A surface that mixes prolines and aromatic rings with amides and charged groups poses a double problem: a binder has to cover the nonpolar patches while leaving the polar groups with partners or access to water. The site considered here, built from loops and helices, belongs to the nucleotidyl transferase AbiEii, a type IV toxin-antitoxin system toxin from Microbacteriaceae. The binder is a nanobody (VHH). All structures are modelled, and every effect on binding is a prediction drawn from them, not a measurement.

Target sequence: MTILGADDEGKLRALLDSLGYDLEPSILIGGWATNARVGGEISHDIDLIITEQSLRQRLPERLTEYSENALHSGGKKARGNADGVHVDAYFPHESKLGNKLRLDVAVLTNYVDPNFKVEGWFMLTLDAHIATKIAALIDRHSTEKGKKDARELVALIDKGGDAEKVIEVLIAASDGPKEDVVVYIRTMFELLPKLAGLNQKQRRHYADLAREWSEEARRQTGGFETQHQEPTLPPSPATPPVSGTKARRNGSSRR

Starting nanobody: QVQLQESGGGLVQPGGSLRLSCAASGRTFRVSIMGWFRQAPGKGREFVASIEPVTGVTDYTDSVKGRFTISRDNAKNTMYLQMNNLKPEDTATYYCARISPYRDPRPVESVDHWGQGTQVTVSS

Here is the predicted structure of the unmutated complex.
């Protein structure tokens, strides 16, 4: 059971800062990396990428209940506990983020933000972090965690998410065909309005973003592959399909 | 803030060897793609080699493959370029570079910090 409440948040942040210094120059990911950029919801776990072998060797000394476990994506991660908080550590060459859209952690280490460091933590760039949250959403969209992922994605995209940069990261880090990135971008924008609870103004804005991001994804993947490939879509959630509305077909003022 | 300081340049005969060093200050070296560029007299800067921060994956321009080896020692915040079998066309000022994310490391536009440069002269 993770720690909750305002007093518990202060302890979580103190723990987070302590780990950051002890594991420098590791990279903070997950919900706390989102919180560092846009505030809002706290995380009940700490997720990180270990950047040096010497730091990996120190993890069993820093964490209790330490183990290294296989991932569904192939490879492994470490899990442990610090002061009652679960800590997941990912390793370049051995870990991927996500189960369906699988992002190579080694590639992600090339996208560290040189201008954004919090205490001892390095961070991925905003756009690389968005890429990791897309992968999380694709896996978990049918759960309550998926709703949190969607809200976080909206906040991160609104902070300044850049289609060109996010898509570059997805193509570079994904272990599947680059053409699948077009499908994952489309899937994300189909999921966001309901899962993040977008109001009408936001839905119009995100409809425009969906077109922009899809066009950029096609540009970077060559575009011609769409008629030849059958992209793998994640299993549909138990959510009924939203009927196409007449407003969507004729509502774009941008054209 | 990063500062980059090259050393190890000099005059050498064709077929000789030199080892360049780049000492970096600041914490971002250990998580940054680093590279070497060079500028021959009257020409623009060109890519020589790059090395990824965590994985150690390297890339080289074709004219130096098999002769030059880039390496890094993250504990010392130092990058190296071992240059073997030097040729007169390798004569240039060599620059240590930190390469920003999102860019192909080869264009000079991808560099967000340059060192001051060190001269390498290969002549009989």
């Amino acid at each position: 059971m993770t720690i909750l409440g305002a007093d518990d948040e202060g302890k979580l942040r103190a723990l987070l800062d302590s780990l950051g210094y002890d594991l420098e120059p590791s990279i903070l990911i997950g919900g706390w990396a989102t919180n560092a950029r846009v505030g809002g919801e706290i995380s009940h776990d700490i997720d990180l990428i270990i950047t040096e072998q010497s730091l990996r060797q120190r993890l069993p000394e820093r964490l209790t209940e330490y183990s290294e476990n296989a991932l569904h994506s192939g490879g492994k991660k470490a899990r442990g506990n610090a002061d009652g908080v679960h800590v997941d550590a990912y390793f370049p060459h051995e870990s991927k983020l996500g189960n369906k859209l699988r992002l190579d952690v080694a590639v992600l280490t090339n996208y560290v933000d040189p201008n954004f460091k919090v205490e001892g933590w390095f961070m991925l760039t905003l756009d690389a972090h968005i890429a990791t949250k897309i992968a999380a959403l694709i896996d978990r969209h049918s759960t309550e965690k998926g709703k949190k992922d969607a809200r976080e994605l909206v906040a991160l995209i609104d902070k300044g998410g850049d289609a060109e940069k996010v898509i570059e990261v997805l193509i570079a880090a994904s272990d599947g065909p680059k053409e699948d990135v077009v499908v994952y971008i489309r899937t994300m924008f189909e999921l966001l309005p309901k899962l993040a609870g977008l109001n009408q103004k936001q839905r119009r804005h995100y409809a425009d973003l969906a077109r922009e991001w899809s066009e950029e994804a096609r540009r970077q993947t060559g575009g011609f592959e769409t008629q030849h490939q059958e992209p793998t879509l994640p299993p549909s959630p138990a959510t009924p399909p939203v009927s196409g509305t007449k407003a969507r077909r004729n509502g774009s003022s941008r054209r | 803030q990063v500062q980059l300081q090259e050393s190890g340049g000099g005059l050498v005969q064709p077929g000789g060897s030199l080892r360049l060093s780049c000492a970096a200050s600041g914490r971002t070296f250990r998580v940054s793609i680093m590279g070497w560029f060079r500028q021959a007299p009257g020409k623009g800067r060109e890519f020589v080699a790059s090395i990824e921060p965590v994985t150690g994956v390297t890339d080289y321009t074709d004219s130096v493959k098999g002769r030059f080896t880039i390496s890094r020692d993250n504990a010392k915040n130092t990058m190296y370029l071992q240059m073997n079998n030097l040729k007169p066309e390798d004569t240039a000022t060599y620059y240590c570079a930190r390469i920003s994310p999102y860019r192909d490391p080869r264009p000079v536009e991808s560099v967000d910090h340059w060192g001051q440069g060190t001269q390498v002269t290969v002549s009989s």

Residues are numbered sequentially along each chain, not by an antibody scheme. Each variant is built from and compared with the best design so far, called the reference.

The first variant makes the swap Glu52Arg in the binder's CDR2, where the glutamate lies against target Asn110 and hydrogen-bonds to it. It is predicted to be a poorer binder than the reference and is set aside. Arginine still touches Asn110, but the hydrogen bond is gone, probably because arginine cannot replace a carboxylate as an acceptor.

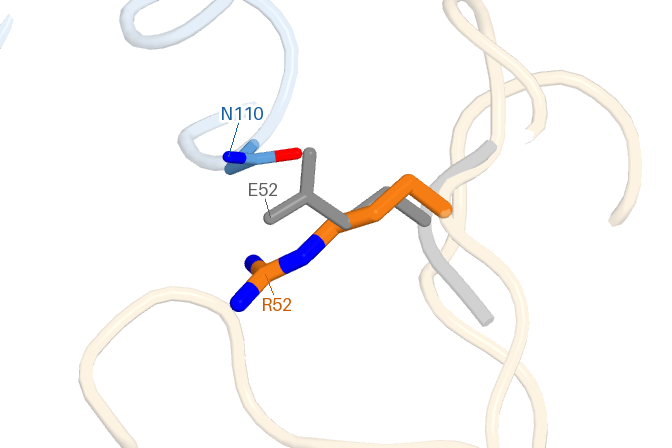
Binder swap Glu52Arg beside target Asn110, with the old side chain in gray, the new one in orange and the target in blue. Here and below, any dashes link polar atoms that lie close in one sampled model; a bond that most other predictions lack is treated as absent in the text.

Thr55Ser changes a CDR2 threonine that rests on target His93 and Ala106. The predicted effect on binding is a gain, and this variant becomes the reference. Serine keeps the hydroxyl, lacks the methyl group and only grazes His93. This reduced contact does not by itself explain the improvement.

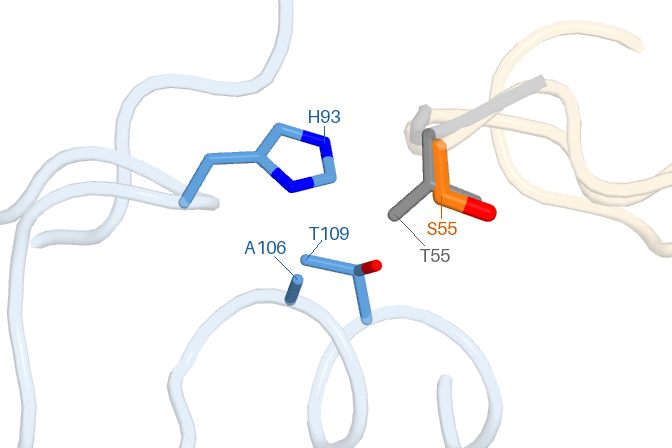
Binder swap Thr55Ser with target His93, Ala106 and Thr109.

Glu52Arg is next applied with Ser55 in place, again replacing the binder glutamate that hydrogen-bonds to target Asn110. Following this swap, the nanobody is expected to bind far less tightly. Arginine again meets Asn110 without the bond. Binder Ile33 also loses contact with Asn110, and binder Tyr102 with target Val169. New contact between binder Arg103 and target Glu168, including a backbone hydrogen bond, apparently fails to compensate.

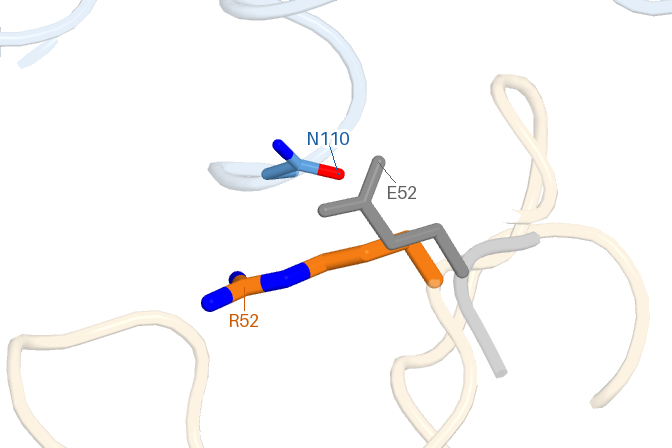
Glu52Arg in the Ser55 binder, beside target Asn110.

Arg27His and Val54Leu come together. In CDR1, Arg27 forms a salt bridge with target Glu24 and lies against the similarly charged Lys117; in CDR2, Val54 sits on target Thr51, Pro92 and Thr109. With both swaps applied, predicted binding goes down sharply. The model gives no reliable placement of the binder, so neither swap can be singled out.

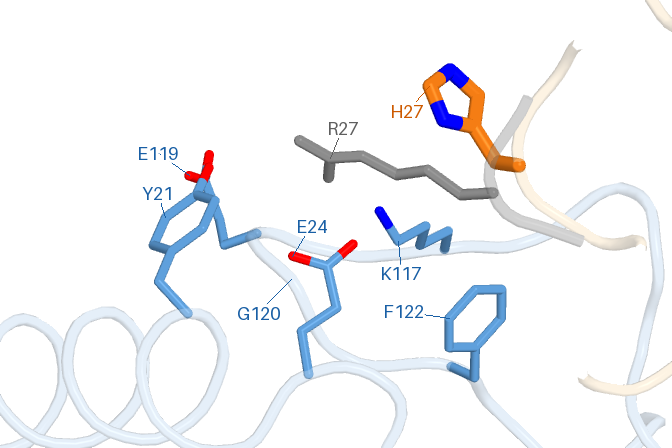
Binder swap Arg27His amid target residues including Glu24, Lys117 and Phe122.

Thr28Ile alters a CDR1 residue that only brushes target Pro114 and Phe122, while Glu52Asp shortens the binder's hydrogen-bond partner for target Asn110. The pair is predicted to make a much poorer binder than the reference. No dependable complex emerges. Aspartate may be too short to reach Asn110, but its effect cannot be separated from that of the isoleucine.

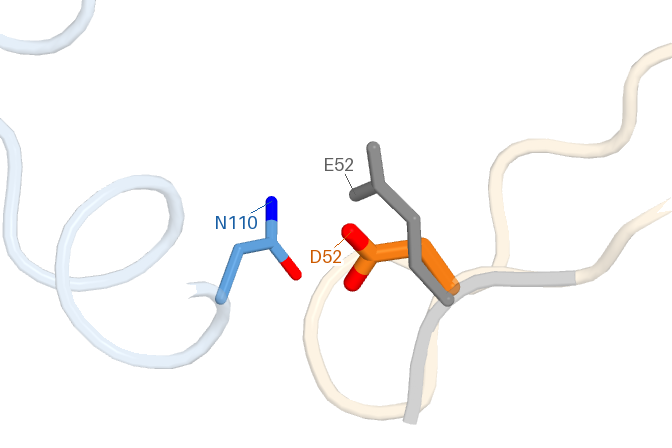
Binder swap Glu52Asp near target Asn110, with the variant laid onto the reference pose.

Asp112Gln removes a negative charge from a CDR3 position that has no lasting contact with the target. The computed result is a loss in binding. The nanobody shifts, the glutamine lightly touches target Pro114, and binder Pro101 trades that proline for target Asn110. The aspartate may help position CDR3 indirectly, though the contacts do not establish this.

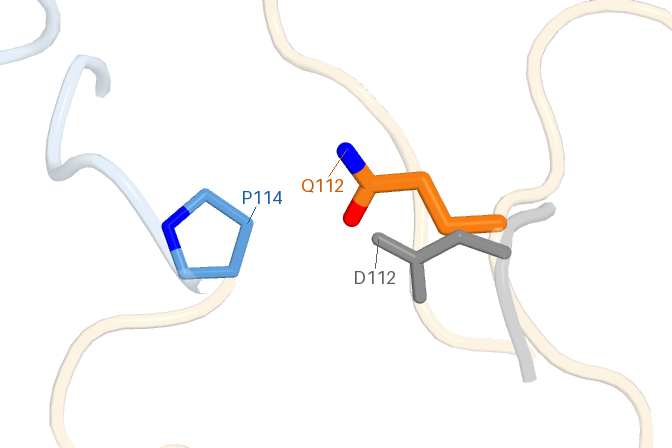
Binder swap Asp112Gln with target Pro114.

Glu52Tyr is paired with Tyr102Ser. Binder Glu52 bonds to target Asn110, while Tyr102 in CDR3 lies against target Tyr111, Thr125, Lys165, Glu168 and Val169 and hydrogen-bonds to Thr125 and the Ala128 backbone. After these swaps, the nanobody is expected to bind far less tightly. Its position on the target is uncertain. Removing both a carboxylate and a broadly engaged ring plausibly accounts for the loss, in unknown shares.

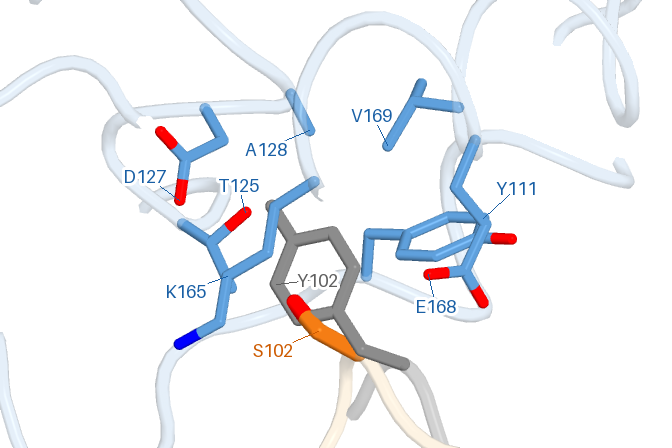
Binder swap Tyr102Ser with target residues including Tyr111, Thr125, Ala128 and Glu168.

Arg30Gln is combined with Glu52Arg. In CDR1, Arg30 touches target Pro25 and forms a salt bridge with the target's own Glu52; the binder's Glu52 bonds to target Asn110. With these swaps, modelled binding falls steeply. Gln30 and Arg52 stay against Pro25 and Asn110, respectively, but the salt bridge and hydrogen bond disappear. Binder Arg27 and Ile33 also part from target Lys117 and Asn110. Contact without the polar pairing seems insufficient, although Glu52Arg alone already gives a large loss, leaving the cost of Arg30Gln unknown.

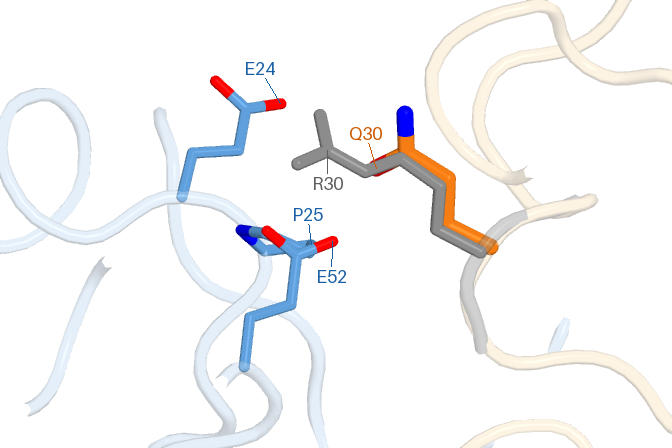
Binder swap Arg30Gln with target Glu24, Pro25 and Glu52.

Val54Pro replaces the CDR2 valine seated on target Thr51, Pro92 and Thr109. The prediction is a much poorer binder than the reference, which still carries only Thr55Ser. No trustworthy binding arrangement is found. Proline restricts the backbone and removes its amide hydrogen, so it may distort the loop.

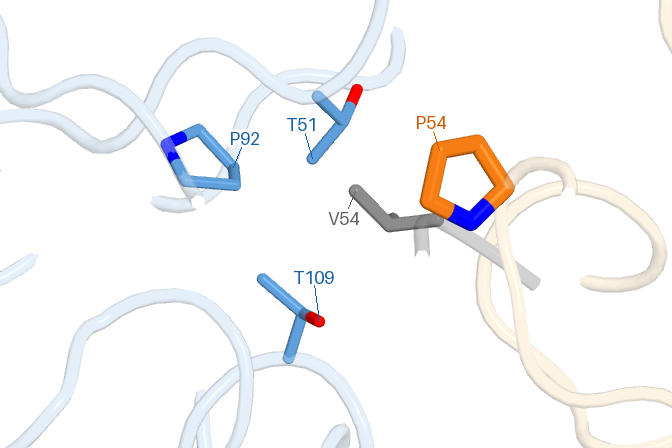
Binder swap Val54Pro laid onto the reference pose, with target Thr51, Pro92 and Thr109.

Thr28Trp enlarges the CDR1 residue that skims target Pro114 and Phe122. The predicted effect is a gain, and the swap is carried forward. Tryptophan settles against Phe122, while binder Arg98 now touches target Pro114 and hydrogen-bonds to Asn115. Binder Arg27 loses its salt bridge to target Glu24, but also its like-charge contact with Lys117. Aromatic packing probably helps, together with these neighbouring adjustments.

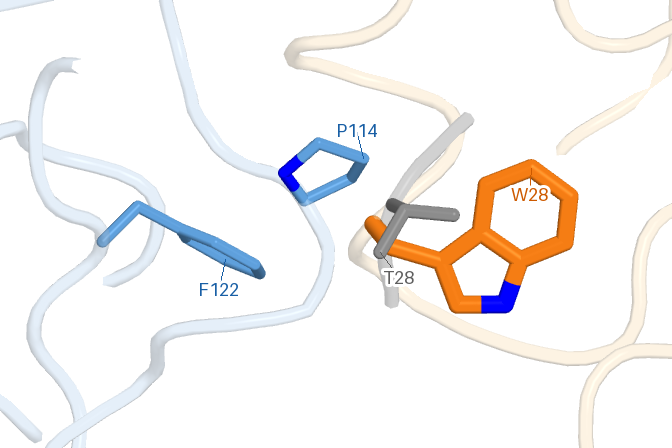
Binder swap Thr28Trp with target Pro114 and Phe122.

Arg98Leu changes the CDR3 arginine now engaged with target Pro114 and Asn115. Following the swap, the nanobody is expected to bind far less tightly, and the reference stands. Leucine makes no persistent target contact, and the binder shifts: its Trp28 reaches Pro114, and its Arg27 returns to target Glu24 and Lys117. Leucine likely lacks both the reach and the hydrogen-bond donors that suit this position.

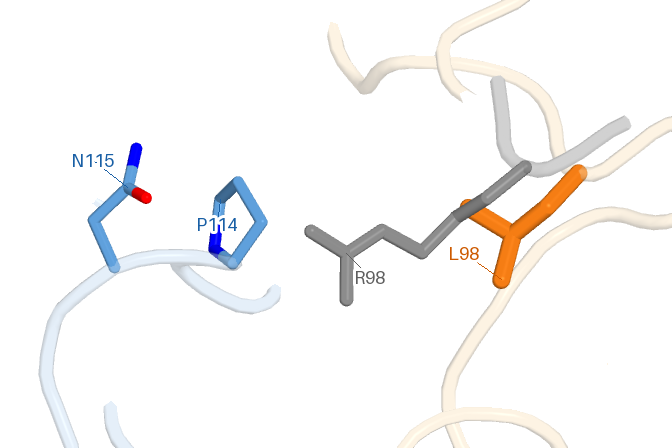
Binder swap Arg98Leu with target Pro114 and Asn115.

Arg27Ser and Pro101Ser are made together. In the reference, binder Arg27 lies against target Glu24 and Phe122, and Pro101 in CDR3 against target Tyr111 and Thr125. With both applied, predicted binding goes up, and this variant becomes the reference. Ser27 keeps the Phe122 contact and hydrogen-bonds to both Glu24 and Lys117, whereas Ser101 has no steady partner on the target. Binder Tyr102 leaves target Thr125 and Ala128 and gains Asn110; binder Trp28 and Arg103 gain target Pro114 and Glu168, respectively. A hydroxyl that both donates and accepts plausibly suits the opposite charges around Ser27, but neither swap is tested alone.

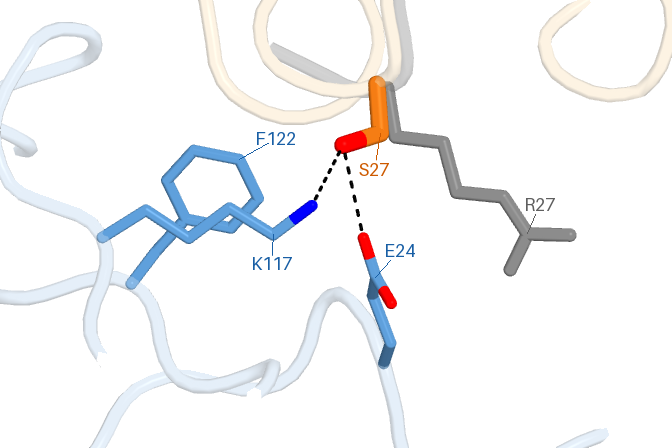
Binder swap Arg27Ser with target Glu24, Lys117 and Phe122.

Tyr102Ile replaces the CDR3 ring that now rests on target Val107, Asn110 and Tyr111. This is predicted to be a poorer binder than the reference and is not kept. Isoleucine retains Asn110 and Tyr111 but misses Val107, and binder Trp28 loses target Pro114. The shorter, branched side chain probably covers less of this patch.

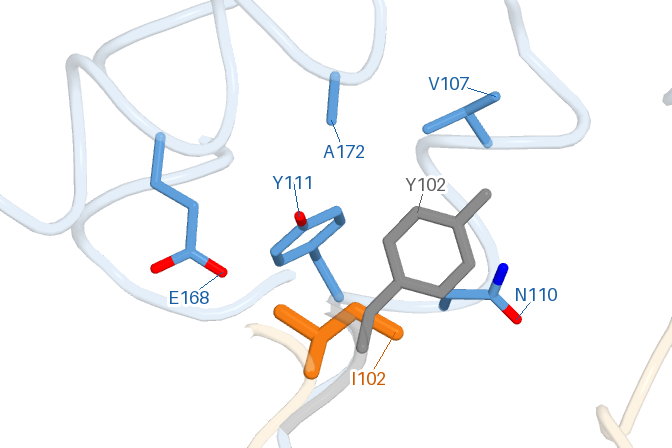
Binder swap Tyr102Ile with target Val107, Asn110, Tyr111, Glu168 and Ala172.

Ile33Val trims a CDR1 residue in marginal contact with target Asn110, and Tyr102Val replaces the binder ring on target Val107, Asn110 and Tyr111. The computed result is a loss in binding. Val33 now lies against Asn110, and Val102 keeps Asn110 and Tyr111 but not Val107. The resemblance to Tyr102Ile points to the missing ring, although Ile33Val may contribute.

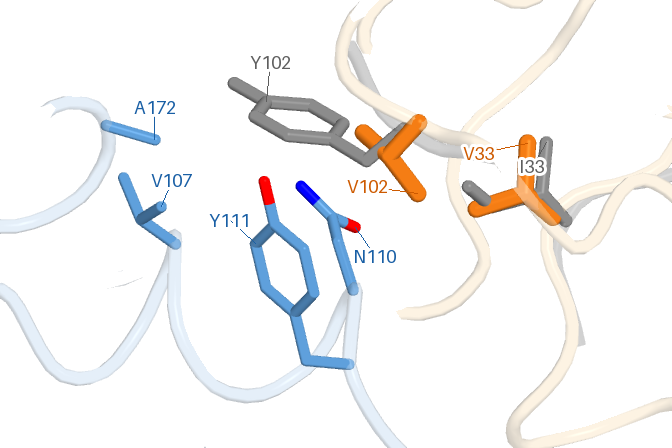
Binder swaps Tyr102Val and Ile33Val with target Val107, Asn110, Tyr111 and Ala172.

The best design overall carries Arg27Ser, Thr28Trp, Thr55Ser and Pro101Ser. It is predicted to bind far better than the starting nanobody, and its interface is modelled with confidence.

Final nanobody: QVQLQESGGGLVQPGGSLRLSCAASGSWFRVSIMGWFRQAPGKGREFVASIEPVSGVTDYTDSVKGRFTISRDNAKNTMYLQMNNLKPEDTATYYCARISSYRDPRPVESVDHWGQGTQVTVSS

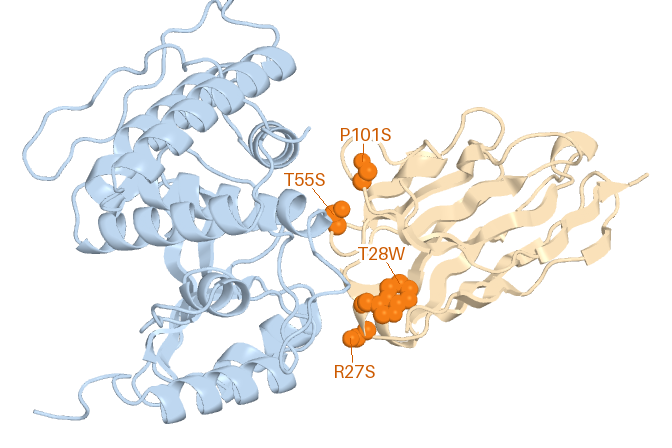
The whole final complex, with the target in pale blue, the binder in pale orange and the side chains that differ from the start as orange spheres.

Against this target, the predictions favor a binder that engages through all three CDRs, pairing nonpolar cover with specific hydrogen bonds. In CDR1, they favor a large aromatic residue at position 28 against target Pro114 and Phe122 and, at least alongside binder Ser101, a small hydroxyl side chain at 27 bridging target Glu24 and Lys117. Binder Arg30 keeps its salt bridge to target Glu52, and binder Val31 covers target Pro25, Val112 and Phe122, though neither contribution is isolated. In CDR2, they favor glutamate at 52 to bond with target Asn110, a compact valine at 54 on target Thr51, Pro92 and Thr109, and serine over threonine at 55. In CDR3, they favor arginine at 98 for target Pro114 and Asn115 and a tyrosine ring at 102 spanning target Val107, Asn110 and Tyr111, with binder Arg103 adding contact to target Glu168 and a hydrogen bond to Gln220. The binder changes they disfavor are arginine at 52, proline at 54, leucine at 98, smaller aliphatic residues at 102 and glutamine in place of Asp112.